Designing a nanobody against SAHV_0999

A tyrosine projecting from a helix, beside the edge of a β-sheet, marks the site considered here on the Staphylococcus aureus UPF0738 protein SAHV_0999.

Target sequence: MRLYINEIKIKDDILYCYTEDSIKGLSEVGQMLVDSDNYAFAYTLDDGKAYAYLIFVQETWTMLHENTTKKIIINDELELTEFHQELTYILDNIKGNNNYGKEFVATVEETFDIE

Starting nanobody: QVQLVESGGGLVQAGGSLRLSCAASGRNIIFMAMGWYRQAPGKQRELVAAITIDGRTEYGDFVKGRFTISRGNAKNTVYLQMNSLSVEDTAVYYCAASQELVGEGDDLGTVPYDYWGQGTQVTVSS

Here is the predicted structure of the unmutated complex.
């Protein structure tokens, strides 16, 4: 199940991220994945039966890059406690790694100011 | 940082079986796409088997039902059971892991694998 983040608001020291889907009964797993074909990152959640994925599409990346010290809260109810650490880890893996596709890698490196 | 260590390779007679293991540390592989690749001398590395986070599997055409990939979640390990081995299966076998979210129609052979083991030699004698 893929849950798309379609809005991010900054308030007090928090990024409030919203998806139109209900996240009731979901808890964080915390490992981040890459969706290189769709220019997105996926944060893993679990409902006790199956995995769900919070999808951070390319349009959200600049806001994420500019706010690396802020807490991430989804639908006013779920904090993603591993988000920034996982994003940093993923970006380091993508850097210079043409297995993800040259165009995707270049886009990530430009957006996140990666040398 | 993920480290992958293969074991279980060795010398085996044609028609025999081997079970390869790939022990991982650093991250939980249950949340990664995992694969086995092989490379024989003078040949390109080729997909042997792959498995997604949701348990979907894909095999190289040459496998023809002889090999099975599986996960041992309690041991953070992935396995390759190899049966009915022939001399053409002689190669170095590599474990690989990917952080790519694999879609339902995606070819597992084209997944970008981030991490690779050192390889384990499998030699099949006639």
């Amino acid at each position: 199940m893929r849950l798309y983040i379609n809005e991010i608001k900054i308030k007090d020291d928090i990024l409030y991220c919203y998806t139109e889907d209900s996240i009731k009964g979901l808890s964080e797993v915390g490992q981040m994945l890459v969706d290189s074909d769709n220019y997105a990152f996926a944060y893993t959640l679990d409902d006790g039966k199956a995995y769900a994925y919070l999808i951070f599409v390319q349009e959200t990346w600049t806001m994420l890059h500019e706010n690396t010290t802020k807490k991430i809260i989804i639908n006013d109810e779920l904090e993603l406690t591993e988000f920034h650490q996982e994003l940093t880890y993923i970006l380091d893996n993508i850097k210079g790694n043409n297995n993800y596709g040259k165009e995707f890698v270049a886009t990530v490196e430009e957006t996140f100011d990666i040398e | 940082q993920v480290q992958l260590v293969e074991s279980g390779g060795g010398l085996v007679q044609a028609g025999g079986s081997l079970r390869l293991s790939c022990a991982a540390s650093g991250r939980n592989i249950i949340f990664m796409a995992m694969g086995w690749y092989r490379q024989a001398p003078g040949k390109q590395r080729e997909l042997v088997a792959a498995i997604t986070i949701d348990g979907r599997t894909e095999y190289g055409d040459f496998v023809k039902g002889r090999f099975t990939i599986s996960r041992g979640n309690a041991k953070n390990t992935v396995y390759l059971q190899m049966n009915s081995l022939s001399v053409e299966d002689t190669a170095v076998y590599y474990c690989a892991a990917s952080q790519e979210l694999v879609g339902e129609g995606d070819d597992l052979g084209t997944v970008p694998y981030d991490y690779w083991g050192q390889g384990t030699q499998v030699t099949v004698s006639s």

All structures and binding effects described here are computed predictions, and none is measured. Numbering runs sequentially along each chain, without an antibody scheme.

In the starting model, CDR1 residue R27 rests against that tyrosine, target Y89, and forms a salt bridge with target E86. In CDR3, Q99 and L101 pair their backbones with target V34, while P112 and D114 lie against target Y100. Each mutant is made from and compared with the incumbent, the best design so far, and its substitutions are kept only if it ranks better.

1. The mutant N28H, V102Y, D114Y ranks worse than the start. Binder H28 remains peripheral, and Y102 gains a backbone hydrogen bond to target R2. Binder Y114 lies against target N99 and Y100 but loses the aspartate's hydrogen bond to Y100, a possible cost.

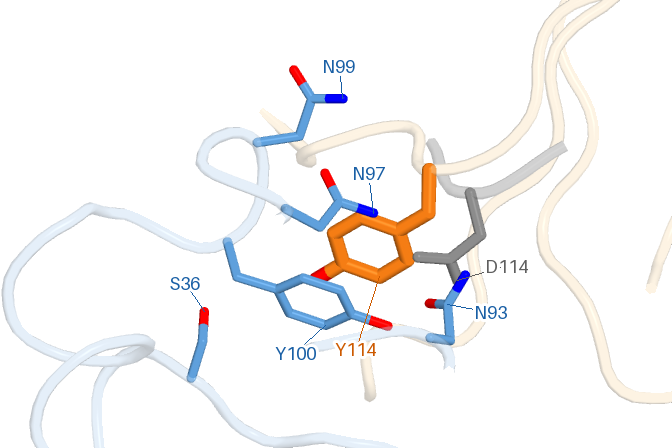
D114Y near target N99 and Y100, with the old side chain gray, the new one orange and target residues blue. Here and below, any dashes link polar atoms that lie close in one sampled model; a bond that most other predictions lack is treated as absent in the text.

2. M32H, E100I and L101V together rank far worse. Binder I100 trades hydrogen bonds to target S36 for packing on target Y100. Binder V101 keeps the backbone pairing but loses target Y53, perhaps because valine is too short. A new hydrogen bond from binder H32 to target Q31 does not rescue the combination.

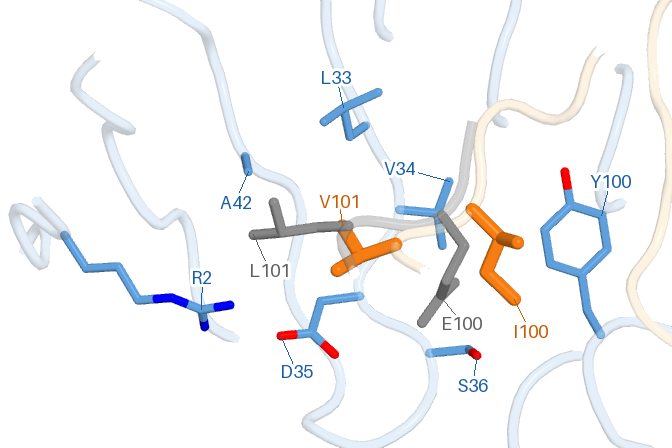
L101V and E100I near target L33, V34, S36 and Y100.

3. With I30E, F31M and I53L, the design ranks slightly better and becomes the incumbent. Where isoleucine only grazed target Y51, binder E30 packs against it and forms a hydrogen bond, plausibly suiting both ring and hydroxyl. Flexible M31 adds contact with target T44, while L53 eases away from Y51.

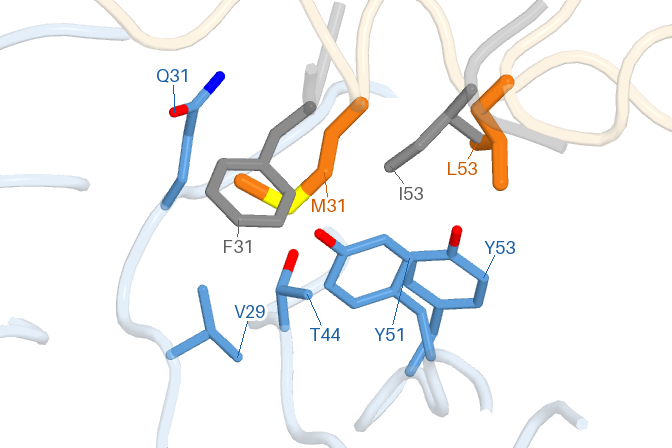
F31M and I53L near target V29, Q31, T44 and Y51.

4. Combining M31P, M32F and D114E ranks worse. Binder P31 and F32 both meet target L33, but the methionine's packing on target V29, Q31 and T44 disappears. Binder E114 keeps the hydrogen bond to target Y100 and loses that to N97. Either loss could contribute.

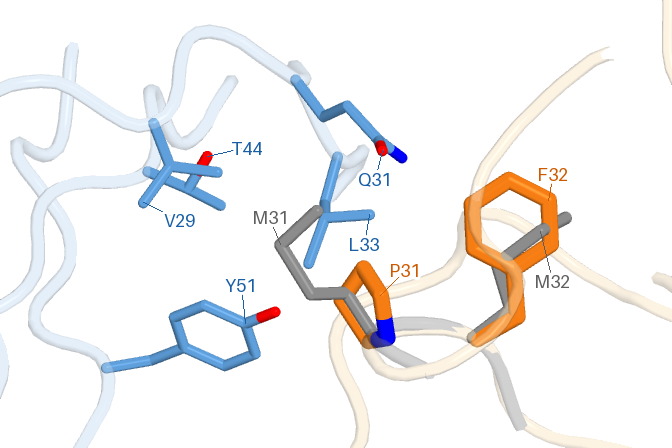
M31P and M32F near target Q31, L33 and Y51.

5. The mutant M31P, Q99R, E100I ranks better and is carried forward. Binder R99 adds a salt bridge to target E86 and a hydrogen bond to the backbone of target M32. Binder I100 gives up target S36 for Y100 and removes a negative charge beside target D35 and D37. Better electrostatics may outweigh the packing lost at binder position 31.

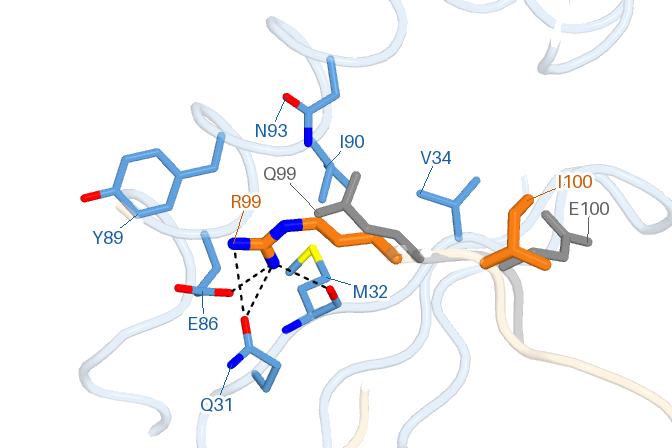
Q99R and E100I with target M32, V34, E86 and Y89.

6. N28T, E30I and I100E yield a design that ranks worse. Binder T28 loses a backbone hydrogen bond to target Q31, while I30 keeps its own. The restored E100 regains hydrogen bonds to target S36, but again sits by target D35 and D37, which probably repel it.

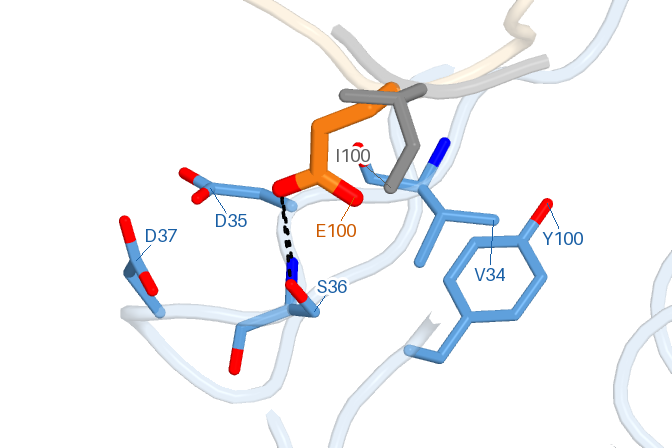
I100E near target D35, S36, D37 and Y100.

7. Pairing I100E with D114E ranks worse. Binder E114 adds a hydrogen bond to target N93, but neither new glutamate packs against target Y100. As in the previous mutant, binder E100 approaches the target's aspartates, suggesting that its hydrogen bonds there do not repay the repulsion and lost packing.

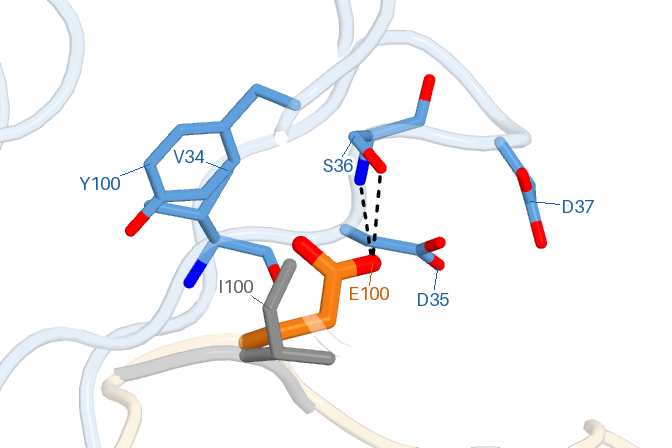
I100E with target V34 through D37 and Y100.

8. With R99N and Y115H, the mutant ranks far better and takes over as incumbent. Binder N99 gives up the arginine's bonds to target E86 and M32, keeps the backbone pairing, packs against target Y89 and I90, and hydrogen-bonds to Y89. Binder H115 also packs against and hydrogen-bonds to Y89, replacing a bond to target N93. Compact polar groups appear to suit this tyrosine, though the two contributions cannot be separated.

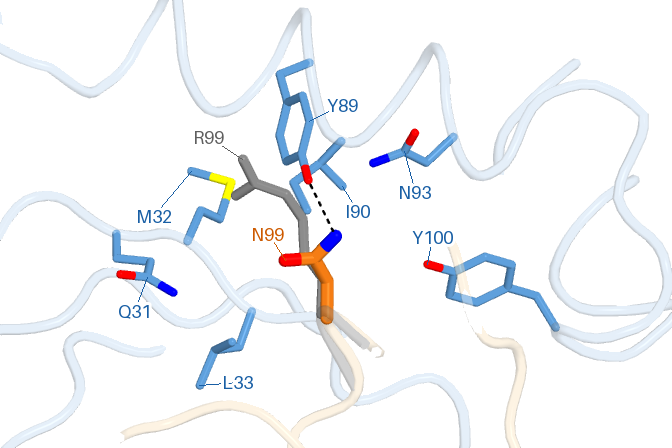
R99N near target M32, Y89, I90 and N93.

9. The substitutions E30L, P31Y and D106N rank worse. Binder Y31 packs more widely, and N106 removes a like charge near target D37. However, the leucine side chain cannot hydrogen-bond to target Y51, and binder N28 loses its bond there too, which may outweigh those gains.

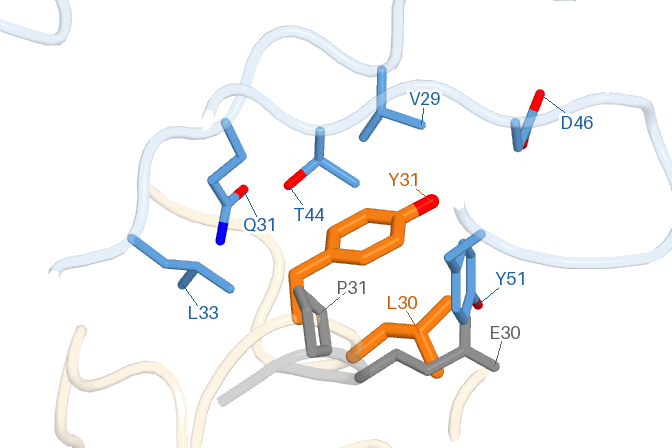
P31Y and E30L near target V29, Q31, T44 and Y51.

10. A mutant carrying P31T, P112Y and D114L ranks worse. Binder T31 and Y112 gain hydrogen bonds to target Q31 and N97, respectively. The cost may lie in L114 losing target Y100, or in CDR1's reduced contact with target Y51.

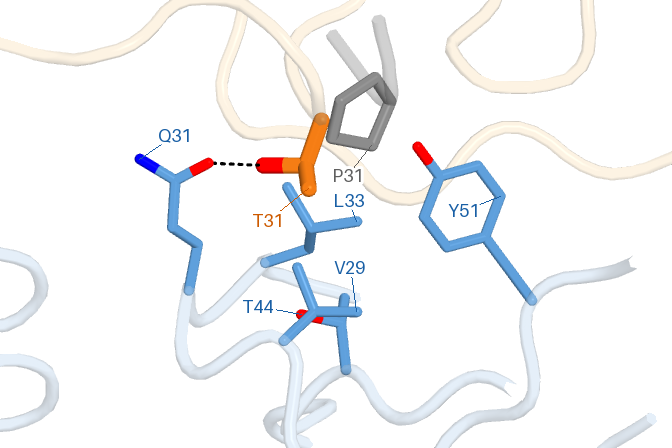
P31T near target Q31 and Y51.

11. R27Y, P31L and N99R rank far worse. Binder Y27 replaces the salt bridge to target E86 with a hydrogen bond, and L31 adds contact with target T44. Binder R99 bridges to E86 but lacks the asparagine's hydrogen bond to target Y89. Supplying the positive charge from CDR3 apparently fails to compensate.

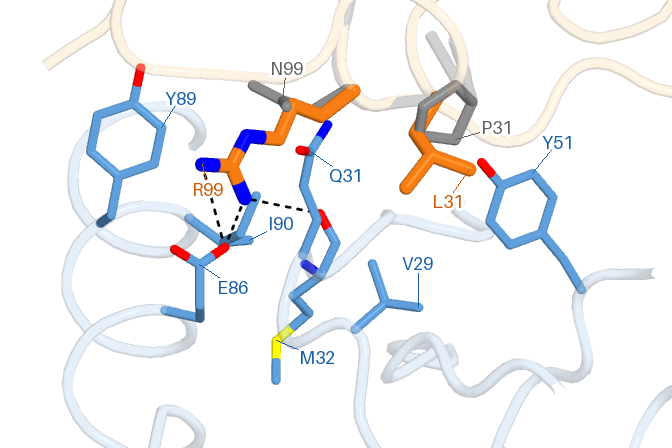
N99R and P31L with target Q31, Y51, E86 and Y89.

12. Introducing N28I and P31F makes the design rank far worse. Binder I28 has no stable contact, forfeiting hydrogen bonds to target Q31 and Y51, and F31 only brushes the target. Binder E30 also leaves Y51, suggesting that the loop as a whole is disturbed.

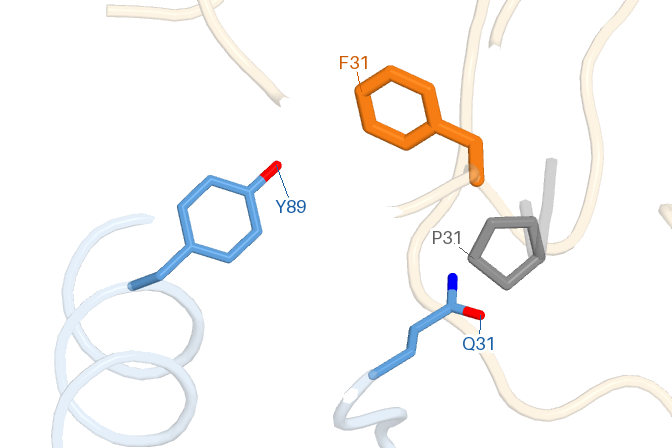
P31F near target Q31 and Y89, with the old binder laid onto the new pose.

13. The combination N28T, P31F, N99Y ranks far worse. Both aromatic rings find extra packing, and binder Y99 preserves the hydrogen bond to target Y89. The likelier trouble is in CDR1, where positions 28 and 30 again lose their bonds to target Y51.

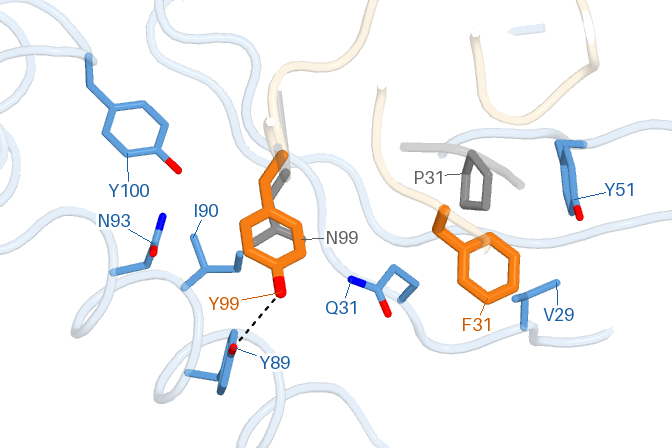
N99Y and P31F with target Q31, Y51, Y89 and I90.

14. With N28S, E30S and H115F, the design ranks far worse. Neither serine hydrogen-bonds to target Y51, perhaps for lack of reach. Binder F115 still lies against target Y89, but its ring cannot form the histidine's hydrogen bond, and binder N99 loses Y89 as well.

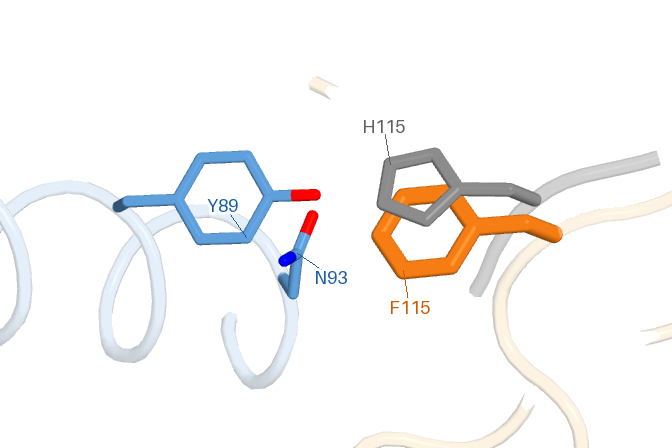
H115F beside target Y89 and N93.

15. The mutant R27Y, L53S, N99F ranks far worse. Binder S53 still touches target Y51, and F99 packs along the helix. Missing are the salt bridge to target E86 and the hydrogen bond from binder position 99 to target Y89, for which packing seems a poor replacement.

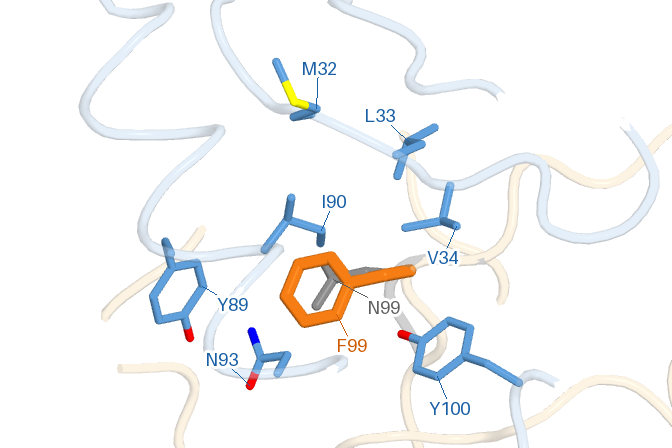
N99F near target V34, Y89, I90 and N93.

16. Together, R27Y, E30Y and M32T rank far worse. Binder Y27 loses the salt bridge and only grazes target Y89, Y30 leaves target Y51 for a backbone hydrogen bond to Q31, and T32 meets target L33. Binder N28 shifts to target E86, so CDR1 appears to have rearranged.

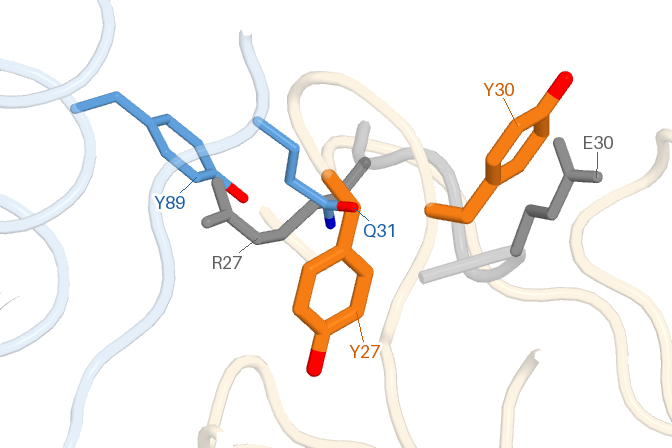
R27Y and E30Y near target Q31 and Y89, with the old binder laid onto the new pose.

The best design is mutant 8, which differs from the start by I30E, F31P, I53L, Q99N, E100I and Y115H. It ranks far better than the starting nanobody, and its interface is predicted with confidence.

Final sequence: QVQLVESGGGLVQAGGSLRLSCAASGRNIEPMAMGWYRQAPGKQRELVAAITLDGRTEYGDFVKGRFTISRGNAKNTVYLQMNSLSVEDTAVYYCAASNILVGEGDDLGTVPYDHWGQGTQVTVSS

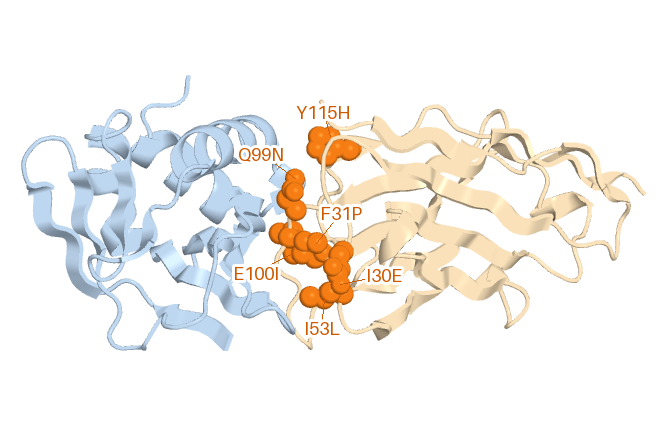
The final complex, with the target pale blue, the binder pale orange and side chains that differ from the start as orange spheres.

The predictions favor a CDR3 whose backbone pairs with target V34 at binder positions 99 and 101, with compact polar side chains, N99 and H115, engaging target Y89. They also favor nonpolar I100 and hydrogen-bonding D114 against target Y100, and a leucine at 101 that reaches target Y53. In CDR1, they favor positively charged R27 opposite target E86, with N28 and E30 hydrogen-bonding to target Y51 and P31 packed alongside.

Because every mutant changes several residues, these preferences are inferences. With that caution, the predictions argue against an acid at binder position 100, an aromatic ring at 27 or 99, and replacing N28 or D114. Above all, they disfavor extra packing that comes at the expense of hydrogen bonds to the target's tyrosines.